The target was 3-hydroxyacyl-[acyl-carrier-protein] dehydratase from Gammaproteobacteria.

Target sequence: MVLERVVTIDPGHPALAGHFPGHPVVPGVLILGEVMNAIEAGLPNPVVSIPRVKFLSPLRPGEPVCIRIEPQEKGRVAFTCMAGVRRVAAGVMEIDASARAGSGGP

Starting nanobody, numbered sequentially along its chain: QVQLVESGGGLVQAGGSLRLSCTASGYSNPFLIMAWYRQAPGKERELVAAISSLGYTKYADSVKGRFTISRDNTKNTVSLQMDSLKPEDTAVYYCNAEPINPRTGELEDFWGQGTQVTVSS

Here is the predicted structure of the unmutated complex.
Amino acid sequence: MVLERVVTIDPGHPALAGHFPGHPVVPGVLILGEVMNAIEAGLPNPVVSIPRVKFLSPLRPGEPVCIRIEPQEKGRVAFTCMAGVRRVAAGVMEIDASARAGSGGP
Amino acid sequence: QVQLVESGGGLVQAGGSLRLSCTASGYSNPFLIMAWYRQAPGKERELVAAISSLGYTKYADSVKGRFTISRDNTKNTVSLQMDSLKPEDTAVYYCNAEPINPRTGELEDFWGQGTQVTVSS
Repeated sequence: MVLERVVTIDPGHPALAGHFPGHPVVPGVLILGEVMNAIEAGLPNPVVSIPRVKFLSPLRPGEPVCIRIEPQEKGRVAFTCMAGVRRVAAGVMEIDASARAGSGGP
Repeated sequence: QVQLVESGGGLVQAGGSLRLSCTASGYSNPFLIMAWYRQAPGKERELVAAISSLGYTKYADSVKGRFTISRDNTKNTVSLQMDSLKPEDTAVYYCNAEPINPRTGELEDFWGQGTQVTVSS
């Protein structure tokens, strides 16, 4: 089962204040927050860890990003963030193993 | 195993058209990105066009307005419509797909065997 969600970080987001005036870049923690939001909106279990993440290119505020979620076995969830055809981030998150009984990925 | 099979190459006169097709197997979800690359003799392989699972596209400047990439997510098929062909479009054209490795979350990189396109003047 694959989940895809398009989000856009508001240029006025408080966490962007003072970051690179004139050339703002979305901090990686906000991108990961949106990934976690997408996982928790589509799956019954909360994210509990981030074993792997790579940030592959900068994301600008206002630029739509597609977050692709691919649930795996044993509570692992692969994710990819794309701006158009440009790769922004990829990695794996883990969801709460104690709460995942009966919810297994596809 | 992921396998990519190209078709549609051949010999065509300048100004003509060809449609390349590539079907991917061995992956049940739509690939994140599918793309066409080409390599002419003595040159490096270059991106021609790419398309995301949501239909976002990118084209090399040399082919904009002449080539159109499209995909069918239900069949994991990508096509490249090539119009107004020029001799400089002569190359081996390669299908490319980049699924996510489910264990690592890293993008993998798969290539077809290539199909020859030859444009005579």

All structures and outcomes described here were predicted by computation, and none was measured.

The first variant, Y56Q in the binder's CDR2, was predicted to leave the stability of the complex about the same. Glutamine rested against target G84 as tyrosine had, suggesting that this contact did not need an aromatic ring. Elsewhere, binder A50 met target V85, and binder I100 exchanged target T80 for G91. The starting design remained the incumbent, the best design so far and the basis for the next variant.

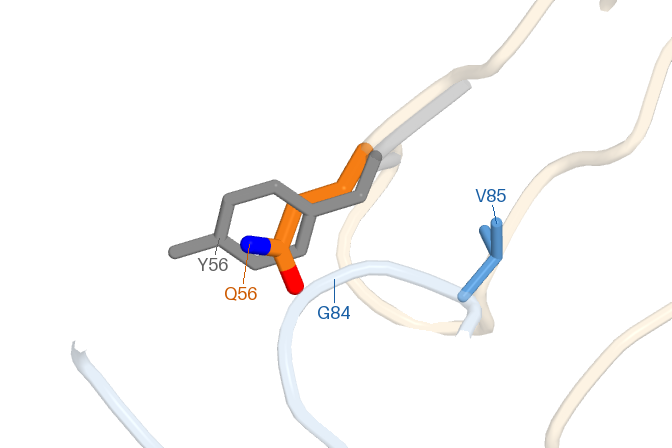
Binder edit Y56Q, with the old side chain in gray, the new one in orange and target G84 and V85 in blue. Each close-up shows one of several predicted models, with close polar atoms joined by dashes; the text goes by what most predictions agree on, which may be fewer bonds.

N29W, in CDR1, was predicted to destabilize the complex. The asparagine had lain against target V2 and hydrogen-bonded to target E70, whereas the tryptophan variant could not be placed reliably on the target. A large ring system may have been a poor substitute for a compact hydrogen-bond donor, and the edit was dropped.

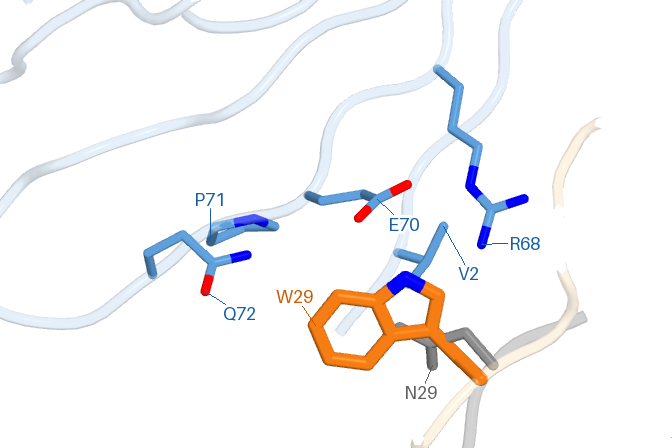
Binder edit N29W with target V2, R68, E70, P71 and Q72.

The CDR2 edit L54Y was predicted to stabilize the complex. Tyrosine preserved the leucine's packing against target C66 and added a hydrogen bond to the backbone of target G84, a plausible source of the gain. Binder Y56 also replaced binder K58 against target V85. In CDR3, T104 took over from E106 in packing against target R52 and formed a backbone-to-backbone hydrogen bond with target G91. This variant became the incumbent.

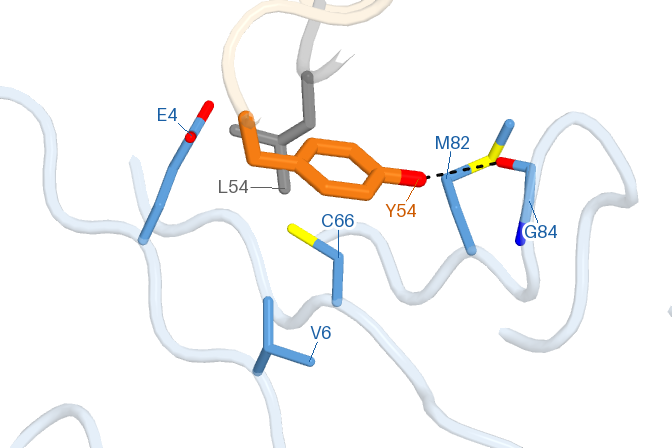
Binder edit L54Y with target E4, V6, C66, M82 and G84.

With N29I in CDR1, the prediction was a strongly destabilized complex. No dependable binding arrangement emerged. Isoleucine is close to asparagine in size, but its branched hydrocarbon side chain cannot donate a hydrogen bond to target E70. Together with the tryptophan result, this suggested that hydrophobicity near target V2 could not replace asparagine's shape and polarity.

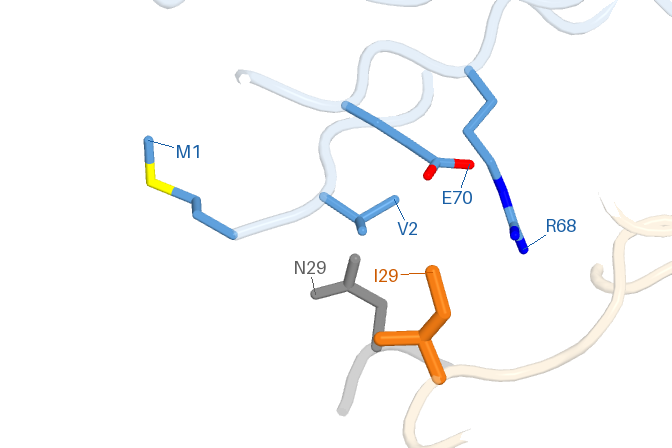
Binder edit N29I with target M1, V2, R68 and E70.

F31Y added a hydroxyl to a CDR1 ring and was predicted to destabilize the complex greatly. Either ring only grazed target R68. Binder Y27 gained a hydrogen bond to that arginine, and binder K58 returned to target V85. These contacts did not explain the penalty, and phenylalanine stayed.

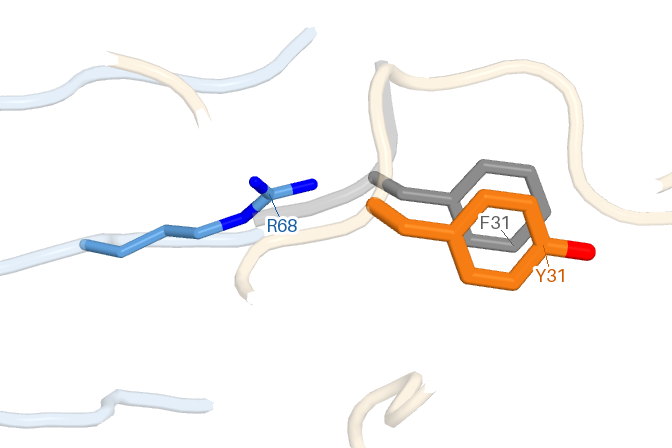
Binder edit F31Y beside target R68.

Another CDR1 edit, Y27S, was predicted to destabilize the complex severely. Tyrosine had hydrogen-bonded to target E70, but serine made no lasting contact, and the nanobody shifted on the target. Binder I100 lost its packing against target R68, E70 and T80, although new contacts appeared, including binder Y54 with target M82. Serine's hydroxyl probably sat too close to the backbone to span the gap that tyrosine had bridged.

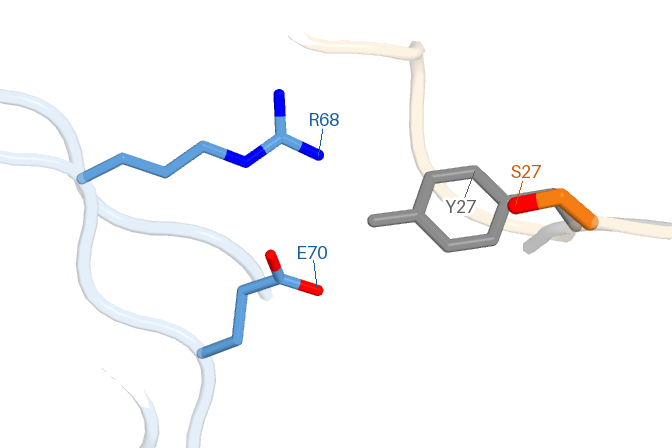
Binder edit Y27S with target R68 and E70.

A variant combining Y54K in CDR2 with N101W and T104W in CDR3 was predicted to destabilize the complex greatly. In the incumbent, Y54 had engaged target C66 and G84, N101 had only brushed target A78, and T104 had contacted target R52 and G91. The variant had no reliable placement. Losing the tyrosine or accommodating two bulky rings could each have been costly, but their effects could not be separated.

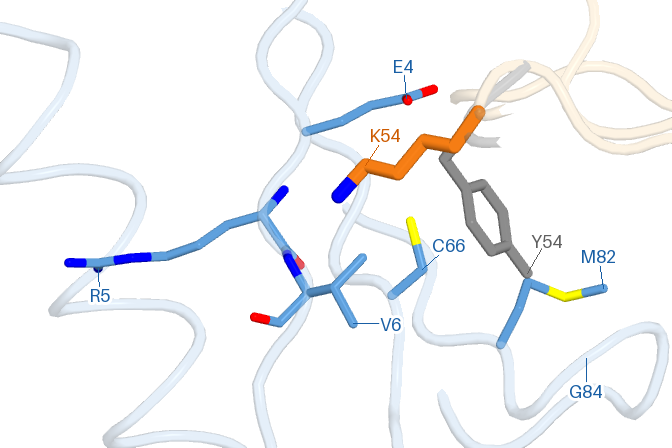
Binder edit Y54K, with the variant laid onto the earlier design's pose, near target E4, V6, C66, M82 and G84.

On its own, the CDR3 edit T104L was predicted to destabilize the complex strongly. Leucine still lay against target R52, but the backbone hydrogen bond to target G91 disappeared, as did the one from binder G105 to target T80. Binder Y27 also lost its bond to target E70. Threonine's small, branched side chain may have supported a loop shape suited to backbone pairing, a benefit that new packing of binder I100 against target A78 and F79 apparently could not replace.

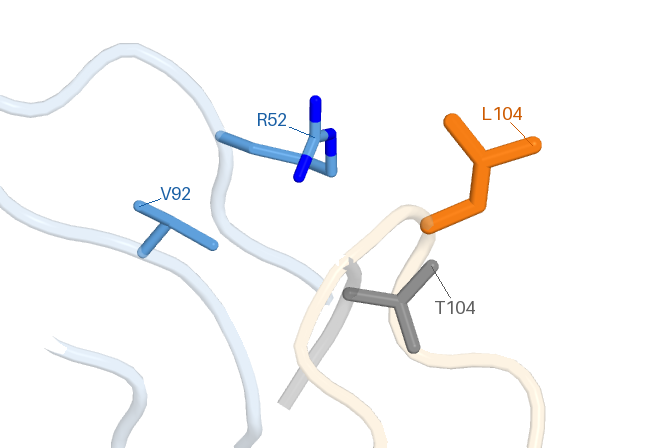
Binder edit T104L with target R52 and V92.

A large destabilization of the complex was predicted for S53N in CDR2. Serine had hydrogen-bonded to target E4, and with asparagine the binding geometry became uncertain. An amide can also donate to a carboxylate, so the difficulty may have lain in its greater reach and bulk. The incumbent still carried only L54Y.

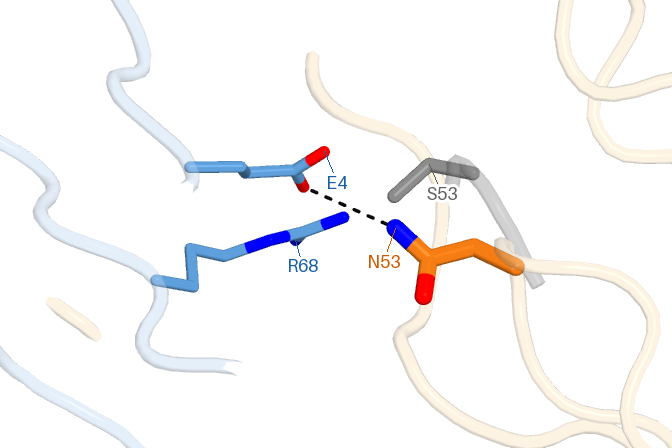
Binder edit S53N with target E4 and R68.

Together, N29G in CDR1 and G105Y and L107E in CDR3 were predicted to destabilize the complex severely. Binder N29 had contacted target V2 and E70, the G105 backbone had bonded to target T80, and L107 had nestled against target T80, M82 and R87. The variant yielded no trustworthy arrangement to compare with these. It removed an amide, enlarged a glycine and put a charge at a hydrophobic contact, any of which might have contributed.

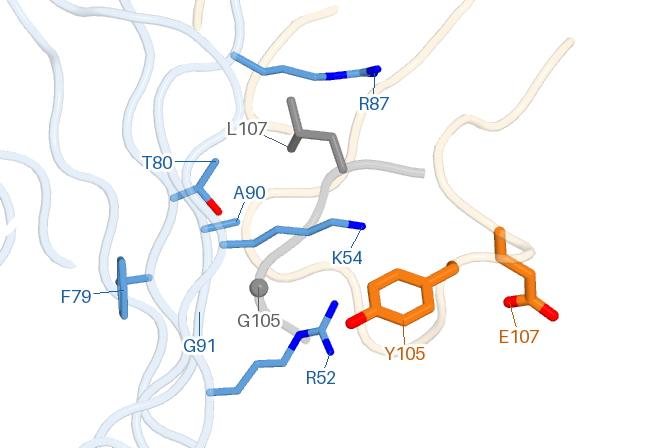
Binder edits G105Y and L107E, with the variant laid onto the earlier design's pose, near target R52, T80, R87, A90 and G91.

S53T, in CDR2, was predicted to stabilize the complex. Threonine kept the hydrogen bond to target E4, carrying its hydroxyl at the same distance from the backbone as serine. No contact was gained, and binder G105 and L107 both lost their contacts with target T80, so the contacts alone did not account for the improvement. The extra methyl group may have helped hold the hydroxyl in position. The new incumbent carried S53T and L54Y.

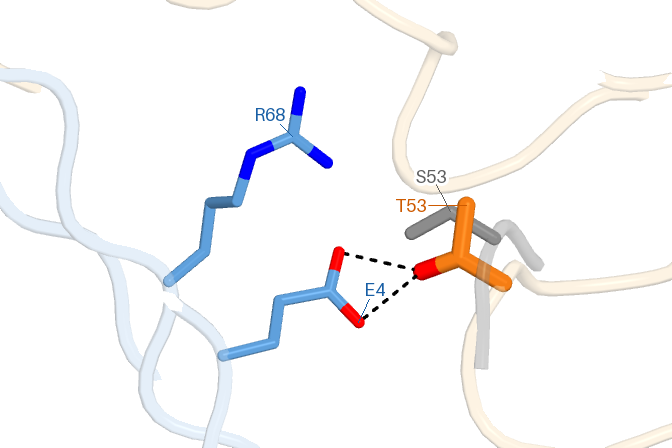
Binder edit S53T with target E4 and R68.

The next variant joined Y54L and Y56Q in CDR2 to P99H in CDR3 and was predicted to stabilize the complex. The restored leucine kept target C66 but gave up the hydrogen bond to target G84. Glutamine touched target G84 without reaching V85, and neither proline nor histidine at binder position 99 held a persistent target contact. Elsewhere, binder Y27 gained a hydrogen bond to target R68, binder L107 reached target A90, and binder I100 traded target R68 and E70 for A78, while binder T104 stopped packing against target R52.

Replacing proline might have let CDR3 settle differently, but P99H was never tested alone, and the CDR2 edits could have acted differently in this setting. The gain therefore belonged to the combination, which became the incumbent with T53 retained.

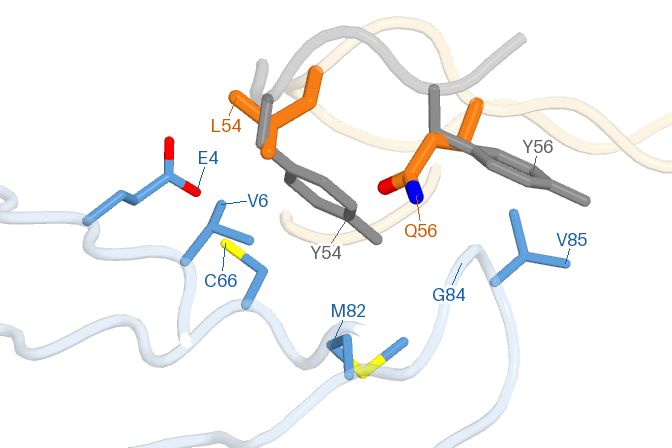
Binder edits Y54L and Y56Q with target C66, M82, G84 and V85.

Predicted stability was essentially unchanged by P102L in CDR3. Leucine maintained the proline's contact with target Q72 and extended to target E70, while binder Y27 lost its hydrogen bond to target R68. The gain and loss may have offset each other. The incumbent kept its proline.

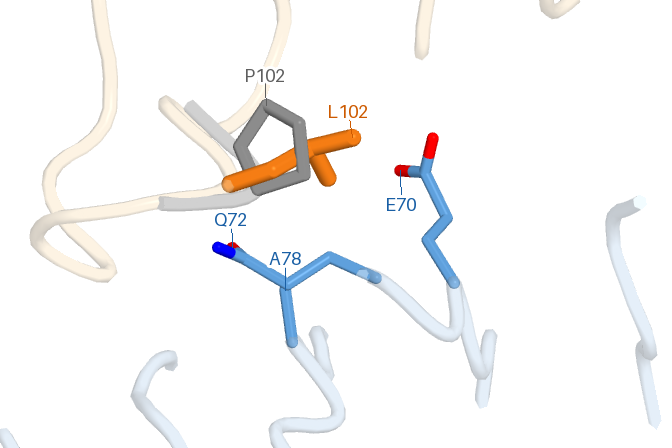
Binder edit P102L with target E70, Q72 and A78.

E98D shortened a CDR3 side chain by one methylene and was predicted to destabilize the complex greatly. Both acids formed a salt bridge with target R87, but only glutamate also packed against it. The bond from binder Y27 to target R68 was lost as well. Charge alone thus seemed insufficient, and the longer side chain probably fitted more closely along the arginine.

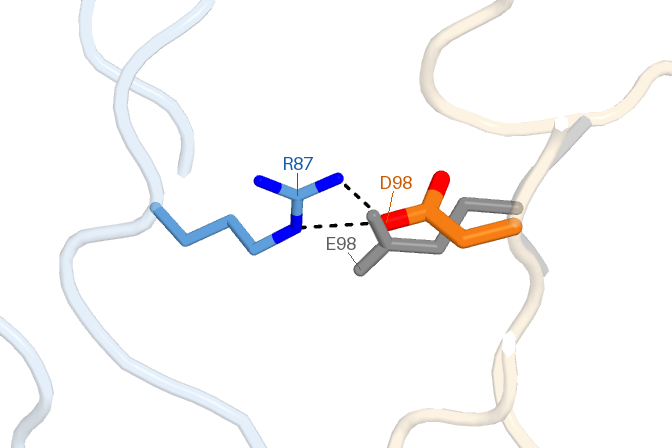
Binder edit E98D beside target R87.

For N29G and P30S in CDR1, combined with Q56Y in CDR2, the prediction was a greatly destabilized complex. Glycine lost the asparagine's contacts with target V2 and E70. Serine only skimmed target R68, where the proline's backbone had accepted a hydrogen bond, and binder Y27 lost its bonds to target R68 and E70. Tyrosine at binder position 56 still met target G84. Since the reverse exchange there had been neutral earlier, the CDR1 pair seemed the likelier cause, though neither edit was isolated.

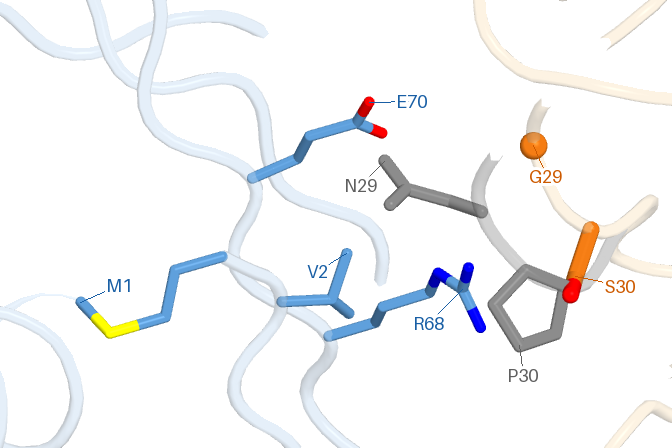
Binder edits N29G and P30S with target M1, V2, R68 and E70.

Y27F, T53P and G105P, one edit in each CDR, were together predicted to destabilize the complex severely. Phenylalanine lacked the hydroxyl for bonding to target R68 and E70. Binder P53 lay against target M82 in place of the threonine's bond to target E4, and binder P105 pressed against target R52 and A90, which glycine had scarcely reached. The nanobody moved, bringing its F31 onto target R68 and M82 but drawing its L32, I100 and P102 away from target T80, A78 and Q72, respectively. Lost hydrogen bonds and proline's backbone constraints could both have mattered.

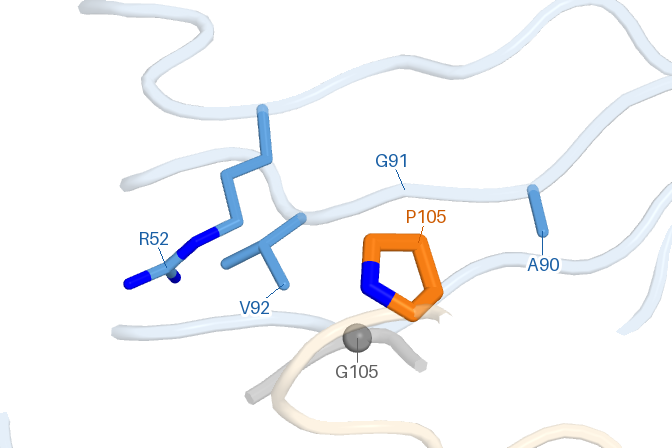
Binder edit G105P with target R52, A90, G91 and V92.

The CDR1 edit L32Y was predicted to destabilize the complex strongly. Tyrosine retained the leucine's packing against target T80 and M82 and also reached target R68 and R87. Binder L107 gained target L56, while binder Y27 lost its bond to target R68. Broader contact did not mean a better fit, perhaps because a large ring with a polar tip was awkward in a space suited to leucine.

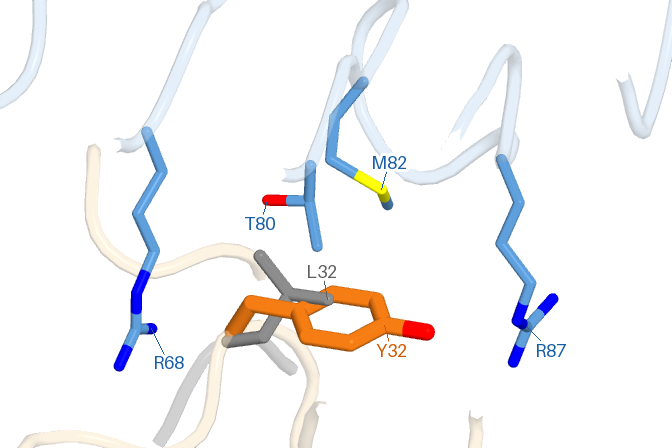
Binder edit L32Y with target R68, T80, M82 and R87.

G105E, in CDR3, brought a large predicted destabilization of the complex. Glycine had made only glancing contact with target R52, A90, G91 and V92. Glutamate formed salt bridges with target R52 and R76 and lay against target V92, while binder P102 lost target Q72. The new charge pairs may not have repaid the cost of desolvating an acid or of changing a loop shape that relied on glycine. The incumbent stood.

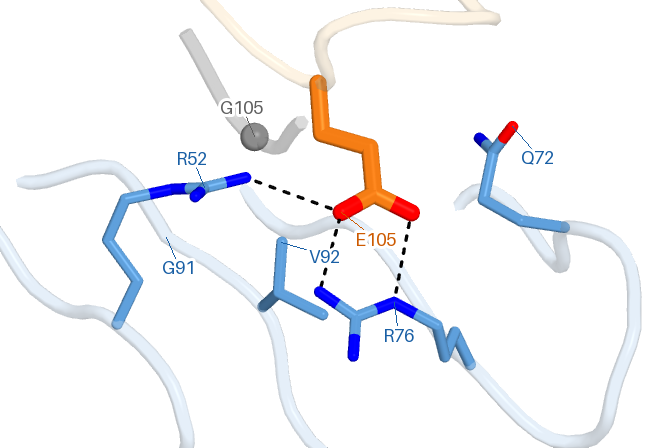
Binder edit G105E with target R52, Q72, R76, G91 and V92.

The best design overall carried S53T, Y56Q and P99H, with position 54 back at its original leucine. It was predicted to form a far more stable complex than the starting nanobody, and its interface was modelled with confidence.

Final sequence: QVQLVESGGGLVQAGGSLRLSCTASGYSNPFLIMAWYRQAPGKERELVAAISTLGQTKYADSVKGRFTISRDNTKNTVSLQMDSLKPEDTAVYYCNAEHINPRTGELEDFWGQGTQVTVSS

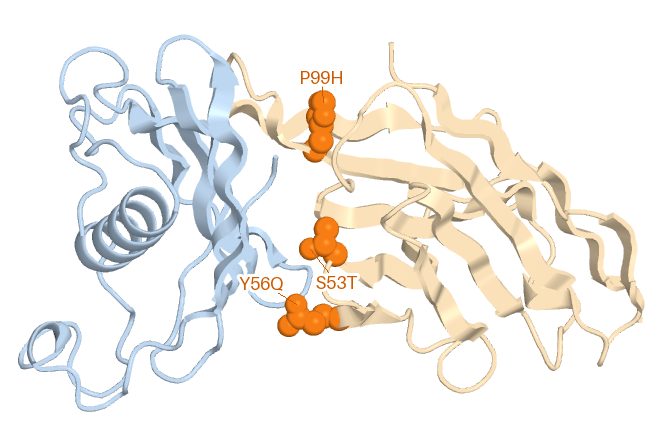
The whole final complex, with the target in pale blue, the binder in pale orange and the side chains changed by S53T, Y56Q and P99H as orange spheres.

Against this target, the predictions favored polar side chains of well-matched length at the charged strand residues. In CDR1, that meant Y27 reaching target R68 and E70 and N29 bonding to target E70, with the P30 backbone engaging target R68. Target E4 was best served by a short hydroxyl side chain at binder position 53, threonine more than serine. Target R87 favored glutamate over aspartate at binder position 98, where it supplied packing as well as charge.

Around these anchors, the favored design used aliphatic packing: binder L32 and I33 across target T80, M82 and V85, binder I100 on target A78 to T80, and binder L107 against target R87 and A90. There was latitude for leucine or tyrosine at binder position 54, with tyrosine better as a single edit, for tyrosine or glutamine at 56, and for proline or leucine at 102. Histidine at 99 was supported only as part of a combination.

The predictions also favored keeping binder F31, T104 and G105, despite their modest direct contacts. They weighed against hydrophobic replacements for binder N29, shortening Y27 or E98, an amide at 53, and added bulk at 32 or 105, even when the larger side chain made new contacts.